# Stepwise edits to a minibinder against troponin

The target was troponin from Rhabditida, possibly a single domain of the protein.

Target sequence: MSDFDETLRYGGPQADEQTDDAARKAEERERKKAEVRKRLEEAGAKKKAKKGFLTPERKKKLRKLLMMKAAEDLKQQQLLKAQERQKALASRIIPLPDVDKIDDKGQLEKIYNDMFERVKKLEEEKYDINFTVTQTEAEINELTIAVNDLRGKL

Starting binder sequence: MSRRRRRRDRREDRRRRDIERYEDLKEELERLKKYHDELLDAAFDASKGGDKPFEDVYDFAAKISAKFKSLLDALIEELEEQIRRRRRR

In silico complex, binder last:
């Protein structure tokens, strides 16, 4: 990742190719600046034109409608995310026969072997997640200390 | 300063996704445990009829079920602890 990229490592080797990327990034910045300026001008014009338009009651009603729309959008996002997770979990399920149709020892032994193998793979995945989370937590701690040090210098 | 904050936010998002991966593992283990419980109940009910093949199925399930269930319970409990600890942080 880029935690270690704040050093001088990036300073030299990218000059040749960065001219095209720098021009693209400068253009994107200018569009964002123009968009922000346009929003500020619209807000200022609304303020001048709206002397007396936004009563406290209308302002409260507008804010309530915007909060309701945001809450509705959040609920839709959460529903889609839950549906996507259910599909992912369904793809992880190993095929296990209906228990009512199991009628011999060999089939039962196969089912237990399949379940043991799946548990073994899940335990391996658990270990991999633990390694990744531990590394990510160390990176978060480092960044938190750096942010706090900058605050302390003020 | 905003660059370090954005990197920290991305790391927090990844950490949150990794915690969700623990939840997925736990849910799958719980499904396996539920299936195993149903399998053992069905085998026991079938064995009560006195049919020899079903008694052999139940005897086999009983021999390995305690070990398998203990393994599942230990893994589920460990995942629950990892989820709880890491969500606080």
């Amino acid at each position: 990742m880029s935690d270690f990229d704040e050093t001088l490592r990036y300073g030299g080797p990218q000059a040749d190719e960065q001219t095209d990327d720098a021009a693209r990034k400068a253009e994107e910045r200018e569009r964002k600046k123009a968009e922000v300026r346009k929003r500020l001008e619209e807000a200022g014009a609304k303020k001048k034109a709206k002397k007396g338009f936004l009563t406290p009651e209308r302002k409260k009603k507008l804010r309530k409608l915007l909060m309701m729309k945001a809450a509705e959008d959040l609920k839709q996002q959460q529903l889609l995310k839950a549906q996507e997770r259910q599909k992912a979990l369904a793809s992880r399920i190993i095929p296990l026969p209906d228990v009512d149709k199991i009628d011999d020892k060999g089939q039962l032994e196969k089912i237990y072997n399949d379940m043991f193998e799946r548990v073994k793979k899940l335990e391996e995945e658990k270990y991999d997640i633990n390694f990744t989370v531990t590394q990510t937590e160390a990176e978060i701690n480092e960044l938190t200390i750096a942010v706090n040090d900058l605050r302390g210098k003020l | 300063m905003s660059r370090r904050r954005r990197r920290r936010d991305r790391r927090e998002d990844r950490r949150r996704r990794d915690i969700e991966r623990y939840e997925d593992l736990k849910e799958e283990l719980e499904r396996l445990k539920k299936y195993h419980d149903e399998l053992l109940d069905a085998a026991f009910d079938a064995s009560k009829g006195g049919d020899k093949p079903f008694e052999d199925v139940y005897d086999f399930a009983a021999k390995i079920s305690a070990k398998f269930k203990s393994l599942l319970d230990a893994l589920i409990e460990e995942l629950e602890e990892q989820i709880r600890r890491r969500r606080r942080r």

All structures described here, and all gains, losses and neutral effects, were computed rather than measured.

## Step 1: E20M + L72R

On a first pass, E20M + L72R was predicted to hurt binding severely. In the starting design, E20 on the binder's first helix formed a salt bridge with target K81, while L72 on the second helix only grazed target V119. The variant could not be placed reliably on the target, so its contacts were unknown. Methionine cannot form a salt bridge, and arginine would bring a charge near a hydrophobic side chain. Either might have been responsible, and the starting design remained the current lead.

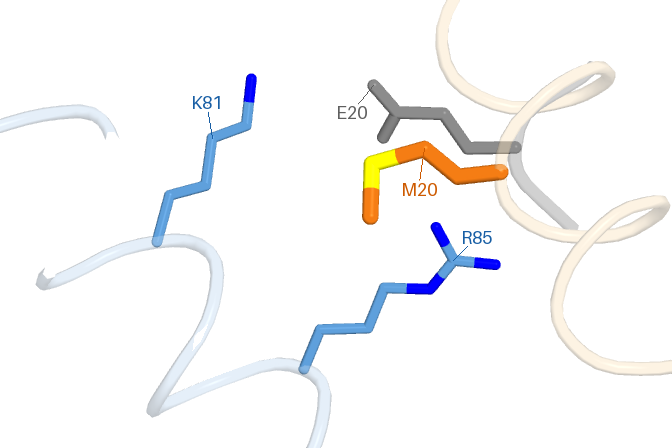
E20M near target K81 and R85, with the variant laid onto the earlier pose, the old side chain in gray, the new one in orange and target residues in blue. Dashes in these pictures mark polar contacts in a single prediction; the text goes by what most predictions agree on, which may be fewer bonds.

## Step 2: E28R + L32I

The computed result for E28R + L32I was much poorer binding, and neither edit was kept. Binder E28, on the first helix, had formed salt bridges with target R92 and R118 and rested against L122. One turn along, binder L32 met target M115. No dependable pose emerged for the variant. An arginine between the target's arginines would plausibly turn attraction into repulsion, although the different branching of isoleucine might also have spoiled the fit against M115.

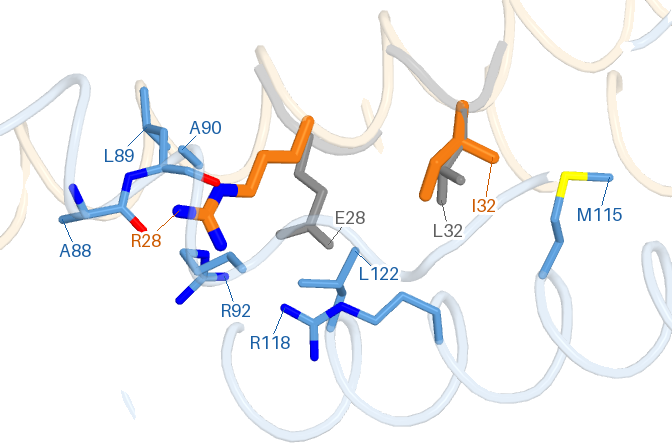
E28R + L32I laid onto the earlier pose, with target residues including R92, M115, R118 and L122.

## Step 3: Y22D

Y22D amounted to a large downgrade in predicted binding and was dropped. The tyrosine, on the binder's first helix, had lain against target I129 and V133. The variant's position on the target was uncertain, but aspartate is short and charged, and it probably could not cover this hydrophobic patch as an aromatic ring did.

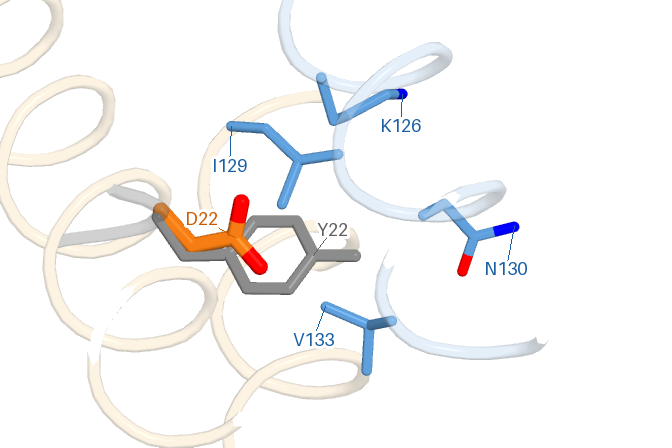
Y22D laid onto the earlier pose, with target K126, I129, N130 and V133.

## Step 4: Y35L

After Y35L, the binder was expected to show far lower affinity than the current lead, which stayed in place. Binder Y35, on the first helix, had nestled against L96 and V99 of a target loop and M115 of the following helix, while hydrogen bonding to the backbone of target P97. The variant yielded no trustworthy pose. Leucine is hydrophobic but has neither the reach nor the hydroxyl of tyrosine, suggesting that nonpolar character alone was insufficient here.

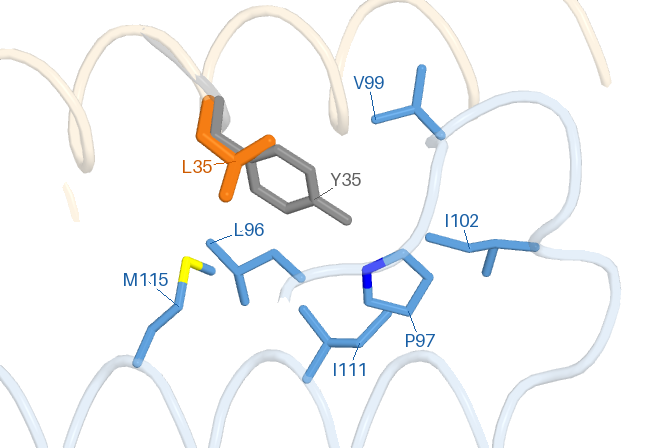
Y35L laid onto the earlier pose, with target residues including L96, P97, V99 and M115.

## Step 5: F60N + Q82H

The binder was next altered by F60N + Q82H, and its modelled grip on the target loosened greatly. Both positions lay on the binder's second helix, where F60 had pressed against target K105, L108 and E109, and Q82 had only brushed target N130. The variant's arrangement could not be established. Exchanging a broad ring for a small polar amide seemed the likelier cause, but the edits were not tested apart. Both were discarded.

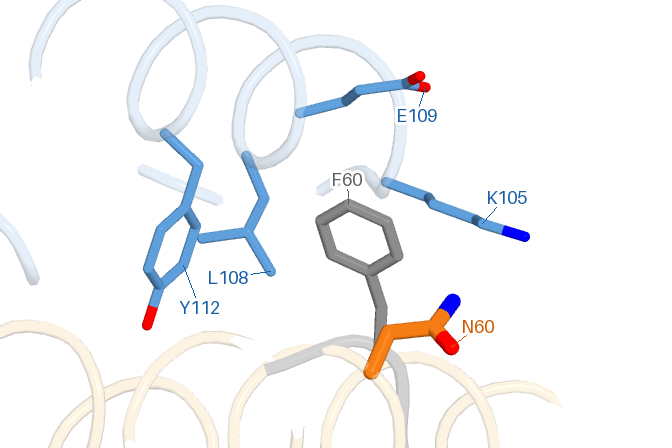
F60N laid onto the earlier pose, with target K105, L108, E109 and Y112.

## Step 6: R7Y + E28Y

For R7Y + E28Y, predicted binding fell far below that of the current lead, and the pair was not retained. Binder R7, early in the first helix, had leaned on target L143. The variant again had no reliable pose. Tyrosine at binder position 28 could not reproduce the glutamate's salt bridges to target R92 and R118. Together with step 2, this pointed to a need for negative charge there, although a second edit confounded each result.

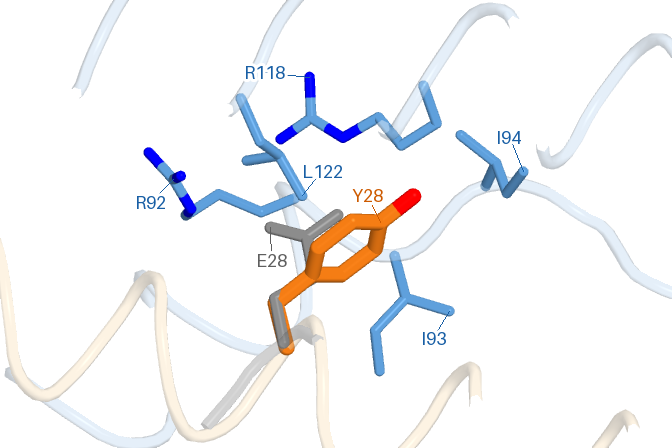
E28Y laid onto the earlier pose, with target residues including R92, R118 and L122.

## Step 7: Y35F

In the prediction, Y35F appeared to harm binding badly, and it was set aside. Phenylalanine preserved the ring that had met target L96, V99 and M115, and removed only the hydroxyl. Even so, the variant could not be positioned with confidence. Since leucine and phenylalanine both lack that group, the simplest inference was that the hydrogen bond to the backbone of target P97 helped anchor the binder to the loop.

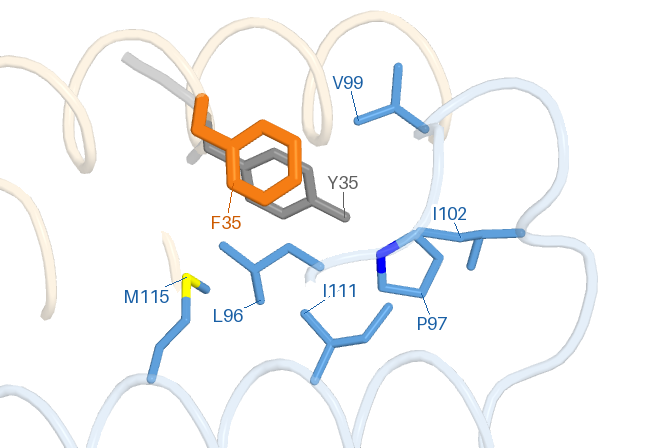
Y35F laid onto the earlier pose, with target residues including L96, P97, V99 and M115.

## Step 8: S65R

The outcome for S65R was markedly poorer predicted binding, leaving the current lead unchanged. Binder S65, on the second helix, had made only glancing contact with target Y112, and the variant gave no dependable pose. Losing so slight a contact did not explain the result. Arginine may have crowded the area where binder H36, L39, I64 and F68 already gathered around that target tyrosine.

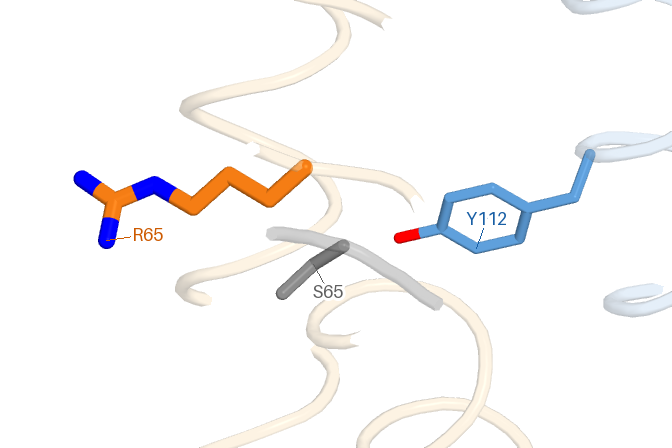
S65R beside target Y112.

## Step 9: R21D + Q82N

R21D + Q82N was modelled as a steep downgrade and was not carried forward. Binder R21, on the first helix, had lain against target I129, presumably through the nonpolar part of its side chain, while binder Q82 sat at the fringe of target N130. The variant's contacts remained unresolved. Aspartate would shorten position 21 and reverse its charge. However, position 82 had also changed in the unfavorable step 5, so its role could not be excluded.

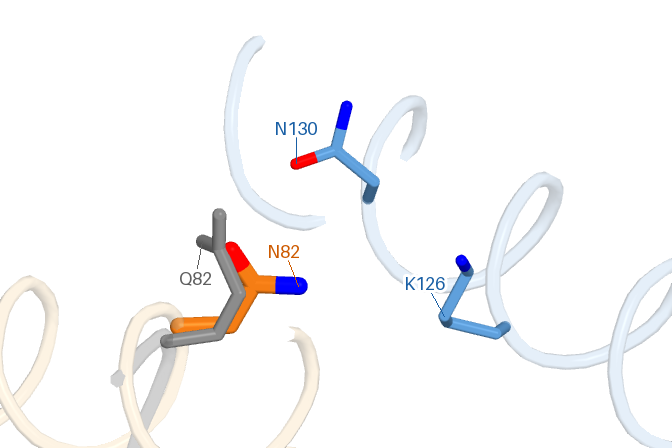
Q82N laid onto the earlier pose, with target K126 and N130.

## Step 10: D18E

With D18E, the binder was predicted to lose much of its affinity relative to the current lead, so the aspartate was retained. Binder D18, on the first helix, had sat against target V133, and no reliable pose was found once it was replaced. Glutamate carries the same charge and is just one methylene longer. Space may have been tight, but the known contacts did not account for so large an effect.

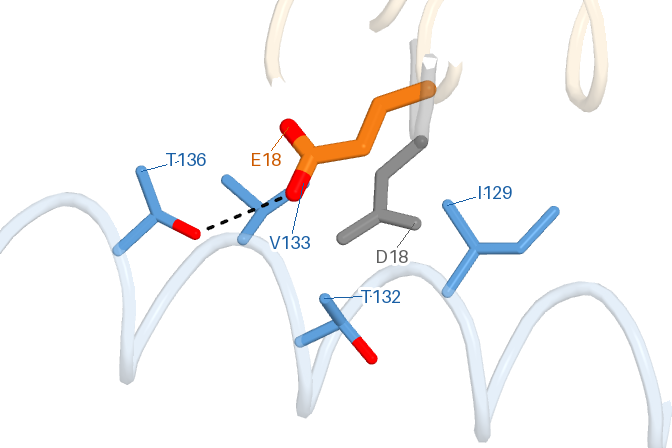
D18E with target I129, T132, V133 and T136.

## Step 11: R21K

The edit R21K tightened the binder's predicted grip, and this variant became the current lead. Lysine rested against target I129 just as arginine had, preserving a long aliphatic stem and a positive charge. Elsewhere, binder R8 exchanged its hydrogen bond to target T144 for a packing contact. These small differences offered no clear explanation, though the slimmer tip of lysine may have been easier to accommodate.

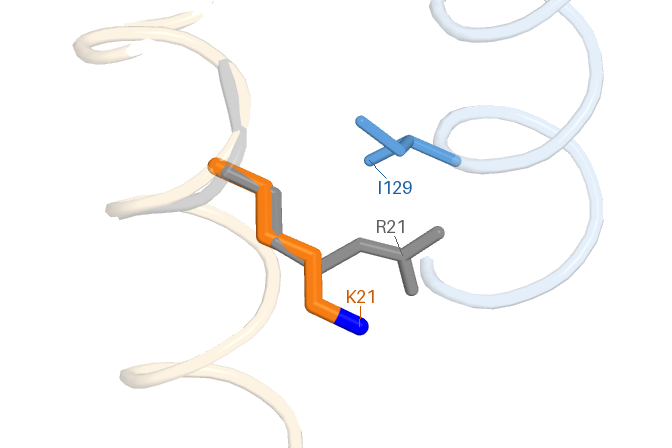
R21K beside target I129.

## Step 12: R14K + D24L

Computed binding for R14K + D24L showed a gain over the current lead, and both edits joined R21K in the new one. On the binder's first helix, R14 had scarcely reached target T136, whereas K14 hydrogen bonded to it. Binder D24 had formed a salt bridge with target R85 and touched L89. Leucine gave up that bridge but lay against both A88 and L89, a nonpolar surface suited to it. Binder R31 also gained contact with target L89. The hydrogen bond, the hydrophobic packing or both could have produced the gain.

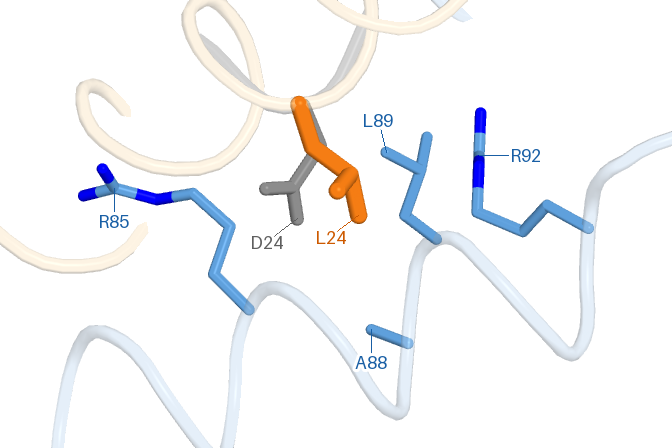
D24L with target R85, A88, L89 and R92.

## Step 13: E23R

E23R was predicted to weaken binding sharply and was not adopted. Neither residue at this position on the binder's first helix made lasting contact with the target. The pose nevertheless shifted: binder Y22 lost a hydrogen bond to target N130 that it made in the current lead, and binder R31 parted from target L89. The effect therefore seemed indirect, perhaps arising from charge reversal on a helix already rich in arginine.

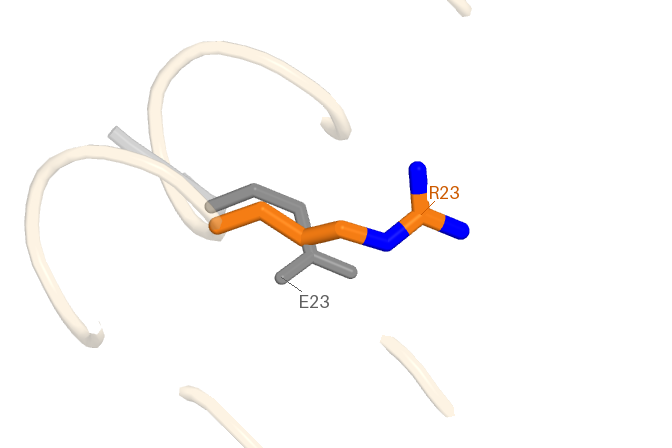
E23R, with the old binder laid onto the new pose and no target residue close enough to be drawn.

## Step 14: R11F + V57G

The net result of R11F + V57G was essentially unchanged predicted binding, and the current lead was kept. On the binder's first helix, R11 had touched target T136 and I140 and formed a salt bridge with E139. Phenylalanine lost the bridge but spread across all of these residues and L143. On the second helix, binder V57 had met target D104, whereas glycine only skimmed L108. Broader packing may have offset the losses, or each edit may have mattered little.

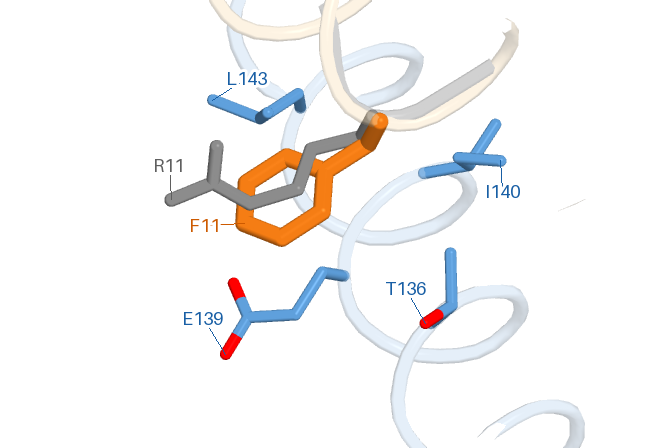
R11F with target T136, E139, I140 and L143.

## Step 15: E38R

E38R emerged as a roughly neutral edit for predicted binding and was not carried forward. Binder E38, on the first helix, had only grazed target V99, and the longer arginine settled against it. The closer contact brought no evident benefit, possibly because valine offers no partner for either charge.

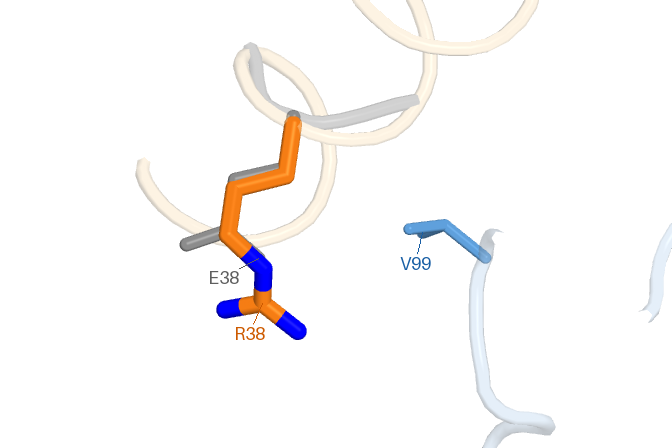
E38R beside target V99.

## The final design and the target's preferences

The best design was the lead from step 12, carrying R14K + R21K + D24L. It was predicted to bind far better than the starting design, with a confidently modelled interface.

Final binder sequence: MSRRRRRRDRREDKRRRDIEKYELLKEELERLKKYHDELLDAAFDASKGGDKPFEDVYDFAAKISAKFKSLLDALIEELEEQIRRRRRR

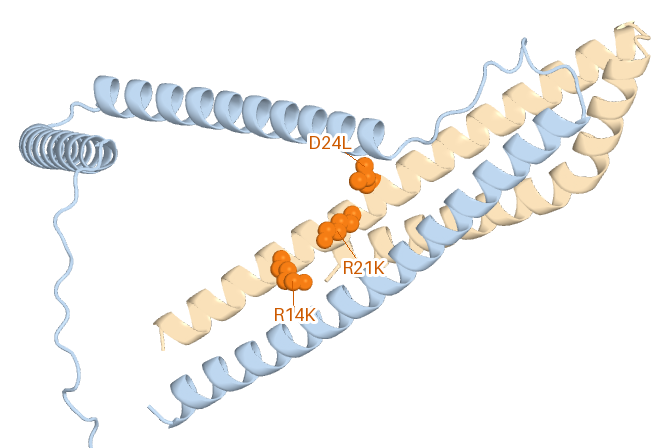
The whole final complex, with the target in pale blue, the binder in pale orange and the side chains that differ from the start as orange spheres.

The predictions favored specific side chains along the binder's first helix. Single edits supported tyrosine at 35, where it hydrogen bonded to the target's P97 backbone, and at 22, against target I129 and N130. They also favored the short aspartate at 18 beside target V133, and lysine over arginine at 21 beside target I129. Paired edits gave less certain support to glutamate at 28 between target R92 and R118, phenylalanine at 60 against target L108, and the combination of lysine at 14 near target T136 with leucine at 24 on target A88 and L89.

Binder L39, I64, F68 and L71 covered the target's hydrophobic stretch around Y112, M115, F116 and V119, while binder R15, E78 and R86 supplied salt bridges. These positions were never varied, so their importance was inferred from structure alone. Binder position 38, and positions 11 and 57 together, tolerated the replacements tried.

The predictions argued against removing the hydroxyl at binder position 35, replacing interface rings with small polar groups, giving up the acid at 28, or lengthening the one at 18. They also disfavored arginine at 23 and 65, even though the original residues there had little or no contact with the target.